# Mutating a nanobody against a Kocuria IclR family regulator

The starting design was a nanobody modelled against an IclR family transcriptional regulator from Kocuria. All structures and outcomes here are computed predictions, plausible but untested. Numbering runs sequentially along each chain.

Target: MQNQDLERKPAYSLQSVDNVLRLLQMLRDSGGVRLKDVAQELGVAPSTAHRLLSMLVYRGFAVQDDSRRYLAGPGLGVSVPETGSHSRLRALVQPYLELLSERTHETTNLMVRVGTTVRFLSSVEGAGLLKVGDRRGAVLPAAATSAGKILLSYLSEEDLVRLYRTSSARTVGEYLDEADFRSFVRSLAMIRSVGLAFNREEAERGVSAVACAVRDPQGRALAALSVSVPAQRGAVIEDPSVVRALREVCREIEGEIAAELESGEPRRDGR

Starting nanobody: EVQLVESGGGLVQAGGSLRLSCVASGITLSYPMMAWYRQPPGNERDWVATILLGEQYYADSVKGRFTVSRDNAKNTLYLQMNSLEPEDTATYYCWDDSRKIWGQGTLVTVSS

Predicted starting complex, target first:
Amino acid sequence: MQNQDLERKPAYSLQSVDNVLRLLQMLRDSGGVRLKDVAQELGVAPSTAHRLLSMLVYRGFAVQDDSRRYLAGPGLGVSVPETGSHSRLRALVQPYLELLSERTHETTNLMVRVGTTVRFLSSVEGAGLLKVGDRRGAVLPAAATSAGKILLSYLSEEDLVRLYRTSSARTVGEYLDEADFRSFVRSLAMIRSVGLAFNREEAERGVSAVACAVRDPQGRALAALSVSVPAQRGAVIEDPSVVRALREVCREIEGEIAAELESGEPRRDGR
Amino acid sequence: EVQLVESGGGLVQAGGSLRLSCVASGITLSYPMMAWYRQPPGNERDWVATILLGEQYYADSVKGRFTVSRDNAKNTLYLQMNSLEPEDTATYYCWDDSRKIWGQGTLVTVSS
């Protein structure tokens, strides 16, 4: 029997459970949260907010990035709203994604890294009947994706240790033992130098991709663009015309970012 | 089946030169991403050089001394190593990135 009029708070509730559920709603509804904002919003001590967030990281519902922000993790399994900076980046990049998809006839994607994951900010579907579908909002393991590999390649080894060699990494299933970690770090050296990364069905069966980073003038990777194809057309990701188009588009975007920074930062409320 | 066979290693004095070859069988090397790696004694394999679409990329430790090239007619990848240093002592491996295939390796020993 369904209770159709139960829209009020239950007469008996567990405060710690309600706090966790509210925190999950915050992660779902925002691009990310900071410890102090969680404490303020929930009305709890900072130590309590830290324990709640630590449990969410432990169970894979949140990911802590390098800026002390916590973002929705793979366990949450939903699309999250973009932050203001991601919205501006998507707007800048969107015409280039469309151009790249038109040139390659394949699905193109804009992706960002959060911790050990990558998130799709935008996708433009290819033209063929067999194609990789729109992936906006999806979350995948960074180490297994072309976009994740290229983005990780710009991190220091110290940052990679923090991501892959800690107890937190064990908890979320991303830990690499010493041999696997050293092998992974070595693979990233070539990827960084070449400026391209490939994924041949490593993240998802039936999908292959090639990716290139978009960097700021200081060389920090802001995002990655990828061309993804059904594995039946896997050779496309190594096609010279596709690789050149991807690189050219990334370089043009980097040029536009550099030009904006030289003229001063855009206003945050710029429309 | 695809196989990569390296050759050209040996003993050389510091400051000398060697040219390594990697012959591929069972594939055409047109437009693959091919690389050289090396494994110093007691250490892990390190990336040395990559060729992709006619462009060459190098690890910082070998820039200016090593040159990677390809001869499509012979289905062969080359590594020209000049101004060799004792730190270049290693087993050198050819790598096909598309197929994730290693060669058997060729030993280079640089004596001081």
């Amino acid at each position: 029997m369904q209770n159709q009029d139960l829209e009020r708070k239950p007469a008996y509730s567990l405060q710690s459970v309600d706090n966790v559920l509210r925190l999950l709603q915050m992660l779902r509804d925002s691009g990310g949260v900071r410890l102090k904002d969680v404490a303020q919003e929930l009305g709890v001590a900072p130590s309590t907010a830290h324990r709640l967030l630590s449990m969410l990281v432990y169970r894979g519902f949140a990911v802590q990035d390098d800026s002390r922000r916590y973002l929705a993790g793979p366990g949450l399994g939903v699309s999250v709203p973009e932050t203001g900076s991601h919205s501006r980046l998507r707007a800048l990049v969107q015409p280039y994604l469309e151009l790249l998809s038109e040139r390659t006839h394949e699905t193109t994607n804009l992706m960002v890294r959060v911790g050990t994951t990558v998130r799709f900010l935008s996708s433009v579907e290819g033209a063929g009947l067999l194609k990789v579908g729109d992936r906006r909002g999806a979350v995948l393991p960074a180490a297994a994706t072309s976009a994740g590999k290229i983005l990780l390649s710009y991190l220091s080894e110290e940052d990679l240790v923090r991501l892959y060699r800690t107890s937190s990494a064990r908890t979320v299933g991303e830990y690499l033992d010493e041999a696997d970690f050293r092998s992974f770090v070595r693979s990233l050296a070539m990827i960084r130098s070449v400026g391209l990364a490939f994924n041949r069905e490593e993240a998802e069966r039936g999908v292959s991709a090639v990716a290139c980073a978009v960097r700021d003038p200081q060389g920090r990777a802001l995002a990655a663009l990828s061309v993804s194809v059904p594995a039946q057309r896997g050779a496309v990701i190594e096609d010279p015309s596709v690789v050149r188009a991807l690189r050219e588009v990334c370089r043009e975007i980097e040029g536009e970012i550099a030009a904006e920074l030289e003229s001063g930062e855009p206003r945050r409320d710029g429309r | 089946e695809v196989q990569l066979v390296e050759s050209g290693g040996g003993l050389v004095q510091a400051g000398g030169s060697l040219r390594l070859s990697c012959v591929a069988s069972g594939i055409t090397l047109s437009y693959p991403m091919m690389a050289w790696y090396r494994q110093p004694p007691g250490n892990e394999r390190d990336w040395v050089a990559t060729i992709l679409l006619g462009e060459q990329y190098y690890a910082d430790s070998v820039k200016g001394r090593f040159t990677v090239s390809r001869d499509n007619a012979k289905n062969t990848l080359y590594l020209q190593m000049n101004s060799l240093e004792p730190e270049d002592t290693a087993t050198y491996y050819c790598w096909d990135d598309s197929r994730k295939i290693w060669g058997q390796g060729t030993l280079v020993t640089v004596s001081s």

The nanobody lay against a target helix, with framework residues Glu44 and Arg45 holding the target's Arg186 and Trp47 covering its Ala189, Met190 and Ser193. The binding loops, CDR1 to CDR3, reached target Val194, Phe198, Pro240 and nearby charged residues. Each variant was made from the best design so far, called the parent.

## Tyrosine in place of Asp97

Asp97 in CDR3 formed a salt bridge and a backbone hydrogen bond with target Arg200. Against the parent, tyrosine was predicted to make a poorer binder. The ring lay on target Met190 and Phe198, but lost the Arg200 bonds and may have been too bulky.

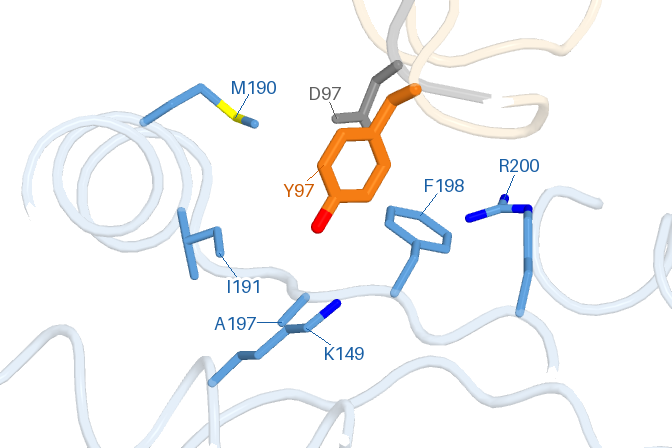
Tyrosine (orange) in place of Asp97 (gray), with target Met190, Phe198 and Arg200 (blue). Each close-up shows one of several predicted models, with close polar atoms joined by dashes; the description keeps to bonds found in a majority of the models.

## Serine in place of Glu55

Glu55 in CDR2 paired with target Arg247. The computed call on serine was worse. It made no lasting contact, probably being too small, and the binder's Tyr31 and Ser98 also lost their partners.

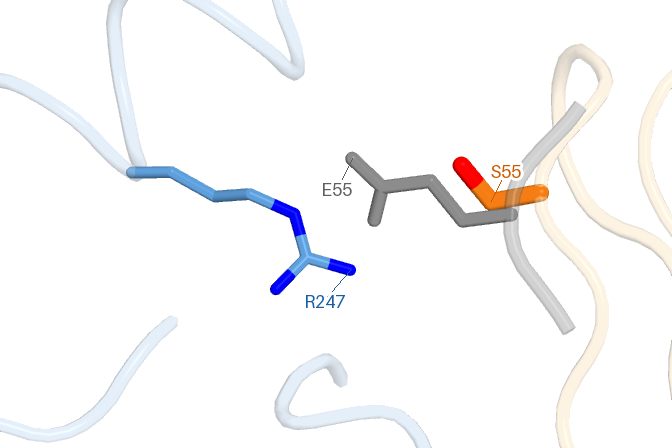
Serine in place of Glu55, with target Arg247.

## Glutamine in place of Tyr31

Tyr31 in CDR1 rested on target Pro240. Glutamine appeared to leave predicted binding about the same. It found no steady partner, suggesting that the ring had contributed little.

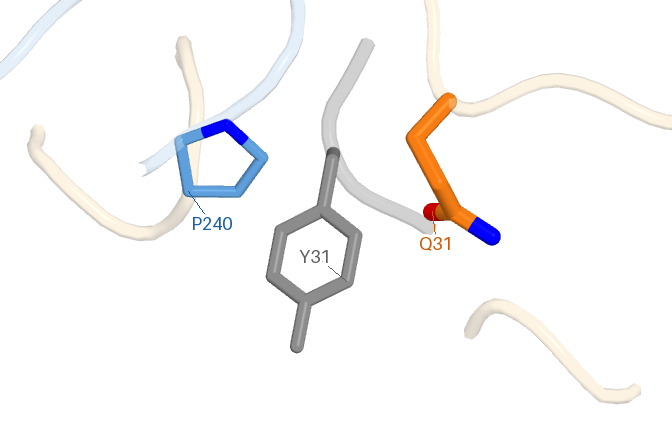
Glutamine in place of Tyr31, with target Pro240.

## Tyrosine in place of Leu53

Leu53 in CDR2 sat against target Pro240 and Val243. Tyrosine was predicted to leave the binder essentially unchanged. It kept Pro240 and gave up Val243 for packing and a backbone hydrogen bond at target Glu238, apparently an even trade.

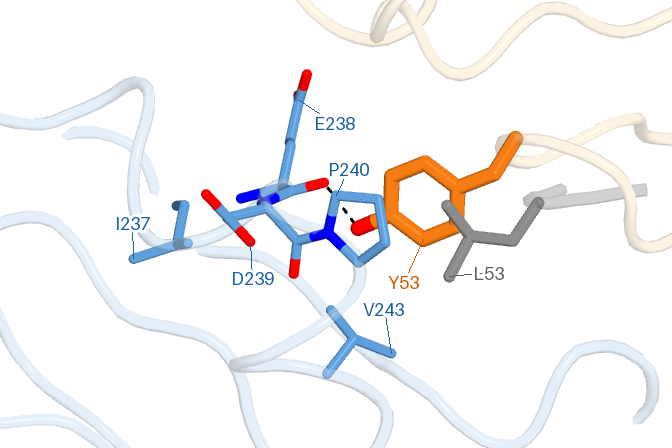
Tyrosine in place of Leu53, with target Glu238, Pro240 and Val243.

## Threonine in place of Ser98

Ser98 in CDR3 hydrogen-bonded to target Glu238. For threonine, the prediction was no real difference. It kept that bond, as a conserved hydroxyl would allow, and added contact with target Arg200.

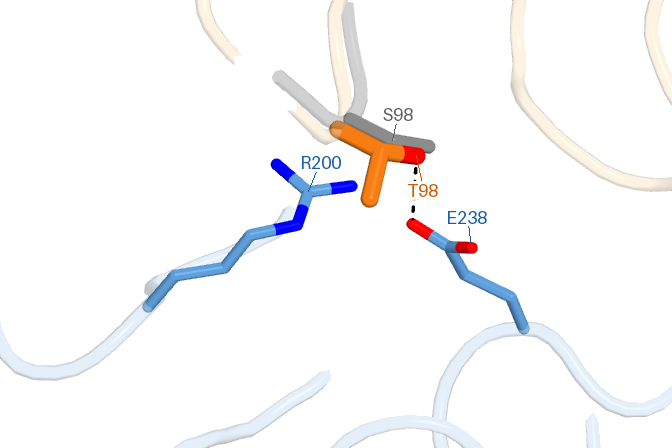
Threonine in place of Ser98, with target Arg200 and Glu238.

## Threonine in place of Asp97

The parent still had Asp97 bonded to target Arg200. Threonine appeared to have little effect on modelled binding. It only grazed Arg200, so the salt bridge looked dispensable, and tyrosine's cost more likely came from its size.

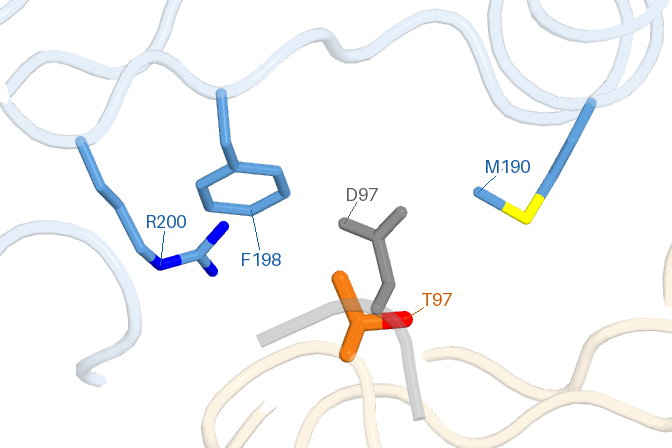
Threonine in place of Asp97, with target Met190, Phe198 and Arg200.

## Glycine in place of Tyr57

Tyr57 in CDR2 covered target Ser193 and Val194 and hydrogen-bonded to Arg247. Glycine was predicted to make a better binder, and this variant became the parent.

Gly57 hardly reached Ser193, but other binder residues engaged: Ala35 with target Met190, Thr50 with Ser193, and Leu52 with Val194. Removing the ring probably let the nanobody settle closer to the helix.

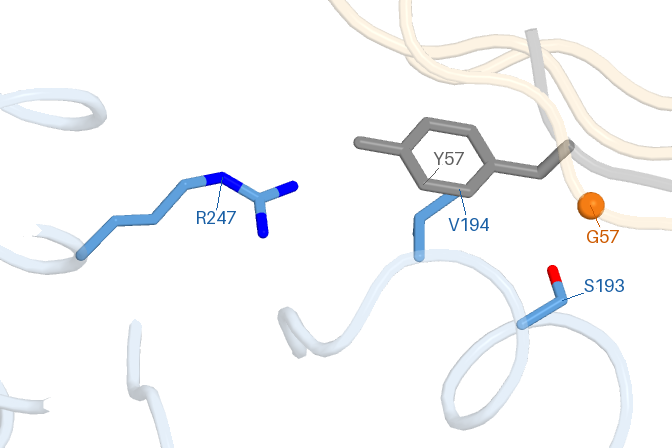
Glycine in place of Tyr57, with target Ser193, Val194 and Arg247.

## Leucine in place of Gly57

Gly57 merely brushed target Ser193. The computed verdict on leucine was far worse, and no reliable pose emerged. A branched side chain may have obstructed the closer fit, although size alone is no explanation, since the larger tyrosine had been accommodated.

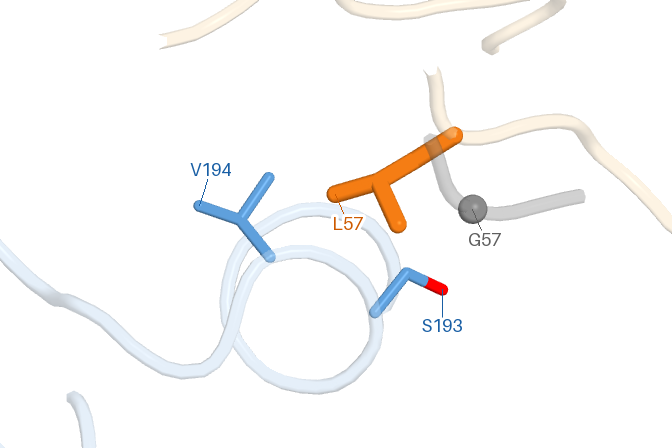
Leucine in place of Gly57, with target Ser193 and Val194.

## Arginine in place of Leu52

Leu52 in CDR2 nestled against target Val194, Leu196 and Phe198. Arginine appeared to impair predicted binding severely. The nanobody could not be placed with confidence, plausibly because burying a charge against this hydrophobic patch is costly.

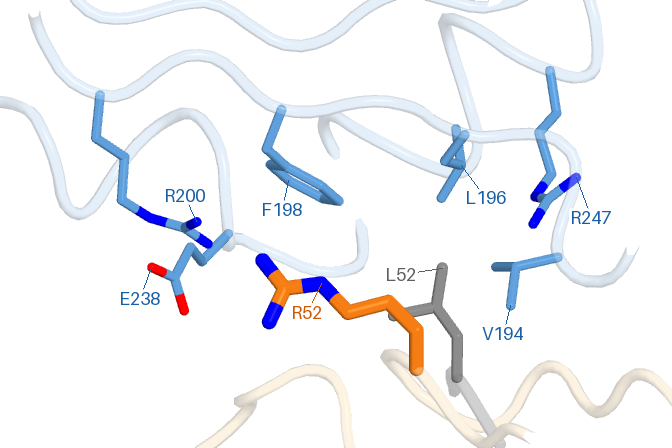
Arginine in place of Leu52, with target Val194, Leu196 and Phe198.

## Tryptophan, isoleucine and histidine in place of Leu52, Gln56 and Ser98

Leu52 occupied that patch, Gln56 in CDR2 skimmed target Ser193, and Ser98 now hydrogen-bonded to target Arg200 and Glu238. Together, the mutations were predicted to make a far poorer binder.

Trp52 traded target Val194 for Val243, which the binder's Leu53 lost. Ile56 had no steady partner, and His98 kept only the Glu238 hydrogen bond. Crowding by tryptophan is plausible, but no single mutation could be blamed.

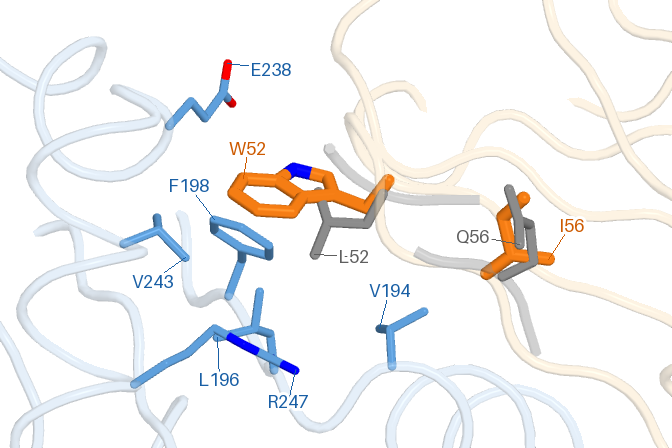
Tryptophan in place of Leu52 and isoleucine in place of Gln56, with target Val194, Leu196, Phe198 and Val243.

## Valine in place of Pro32

Pro32 in CDR1 had no steady target contact. The computed call on valine was better, and it was carried forward. Its faint touch on target Glu238 hardly explains the gain; freeing the loop from proline's rigid backbone may have helped.

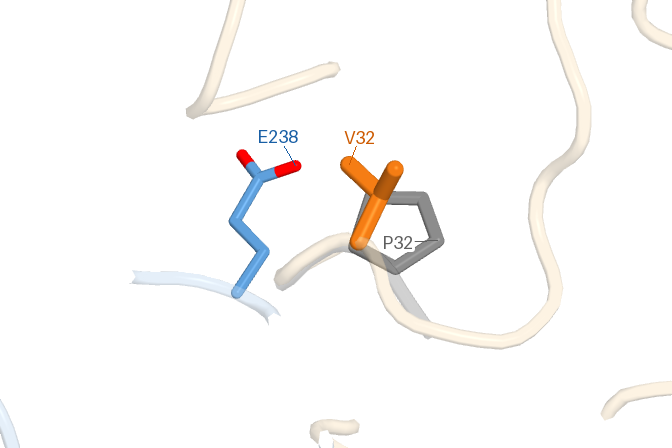
Valine in place of Pro32, with target Glu238.

## Leucine, proline and aspartate in place of Tyr31, Ala35 and Gly57

Tyr31 lay on target Pro240, Ala35 in CDR1 met Met190, and Gly57 sat lightly by Ser193. The combination appeared to weaken predicted binding greatly, leaving no dependable pose. Proline might have distorted the backbone, or aspartate disrupted the close approach to the helix, but their effects could not be separated.

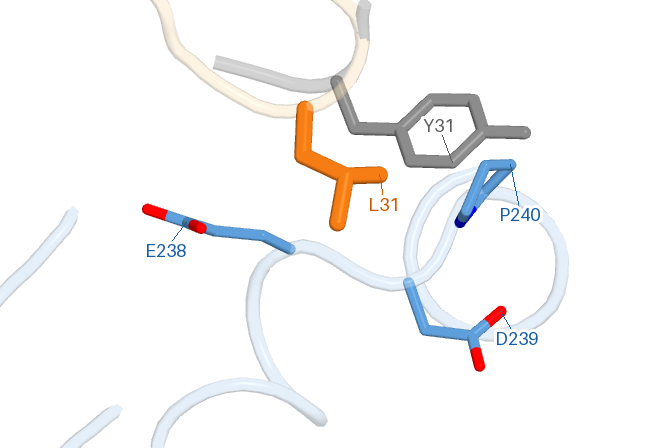
Leucine in place of Tyr31, laid onto the parent's pose, with target Glu238, Asp239 and Pro240.

## Valine in place of Leu52

Leu52 still spanned target Val194, Leu196 and Phe198. Valine was predicted to leave a poorer binder. It no longer reached Leu196, and the binder's Met33 lost target Val194. Being hydrophobic was seemingly not enough without leucine's length.

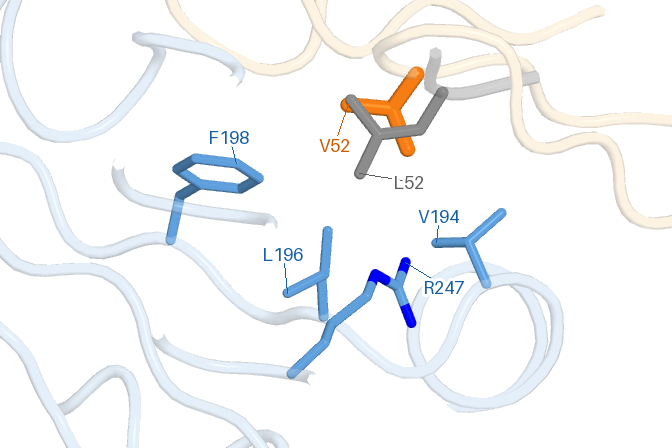
Valine in place of Leu52, with target Val194, Leu196 and Phe198.

## Arginine, threonine and lysine in place of Tyr31, Glu55 and Arg99

Tyr31 rested on target Pro240, Glu55 now only grazed target Val194 and Arg247, and Arg99 in CDR3 had no steady partner. The prediction for the trio was better, and it became the parent.

Thr55 packed against Val194 and hydrogen-bonded to Arg247. Arg31 hovered by the target's acidic Glu238 and Asp239, while Lys99 stayed free. The binder's Asp97 lost its bonds to target Arg200, and Ser98 its bond to Glu238. This variant alone could not apportion the credit.

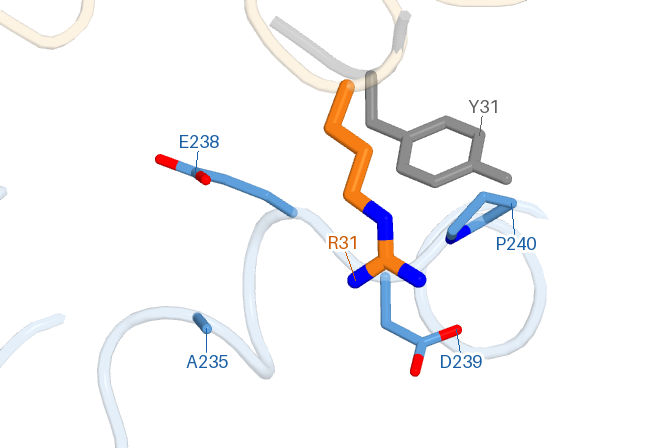
Arginine in place of Tyr31, with target Ala235, Glu238, Asp239 and Pro240.

## Glutamate in place of Thr55

Thr55 bridged target Val194 and Arg247. Restoring glutamate appeared to impair predicted binding, so threonine stayed.

Glu55 formed a salt bridge with Arg247, and Arg31 another with target Glu238, but the pose shifted. The binder's Met33 left target Val194 and Phe198, and Glu44 lost target Arg182. Threonine evidently helped in this setting, probably because its methyl and hydroxyl served both neighbours without moving the nanobody.

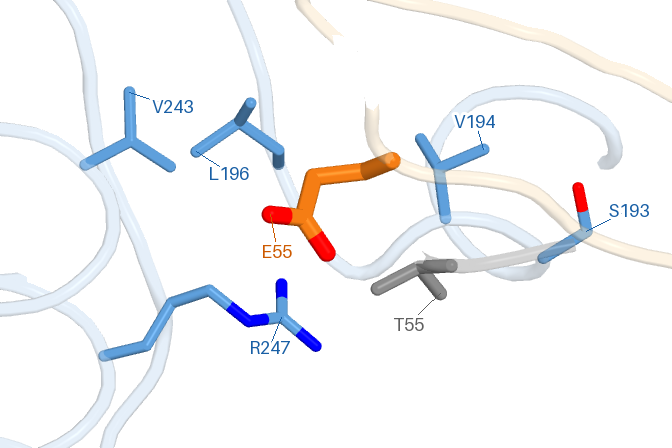
Glutamate in place of Thr55, with target Val194, Val243 and Arg247.

## The best design

The best design carried Arg31, Val32, Thr55, Gly57 and Lys99. It was predicted to bind far better than the start, with a confidently modelled interface.

Final nanobody: EVQLVESGGGLVQAGGSLRLSCVASGITLSRVMMAWYRQPPGNERDWVATILLGTQGYADSVKGRFTVSRDNAKNTLYLQMNSLEPEDTATYYCWDDSKKIWGQGTLVTVSS

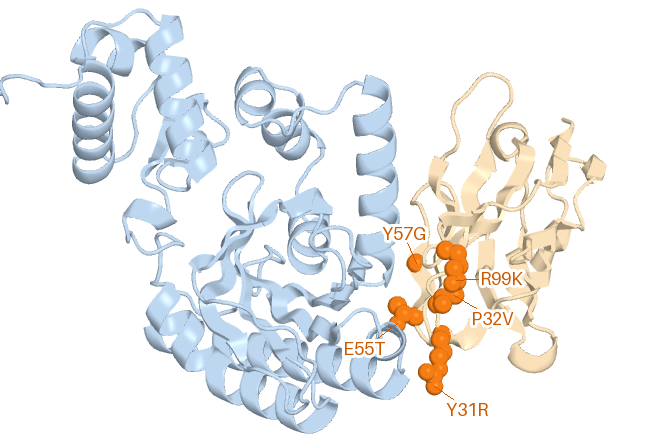
The final complex, with the target pale blue, the binder pale orange and the side chains that differ from the start as orange spheres.

## What this target wants

The predictions favored close hydrophobic packing on target Met190, Val194, Leu196 and Phe198. The binder's Met33, Ala35, Trp47, Thr50, Leu52 and Trp95 supplied much of it, and Leu53 covered target Pro240 and Val243. At the edge, the binder's Glu44 paired with target Arg182 and Arg186.

Among the binder residues tried, the model preferred a medium-length hydrophobic leucine at 52, a compact threonine at 55, glycine at 57 and valine over proline at 32. Positions 31, 53 and 98 tolerated some change, and 97 accepted a small polar residue.

The predictions argued against arginine or valine at 52, leucine at 57, tyrosine at 97, serine at 55, and salt bridges gained at the expense of the central packing.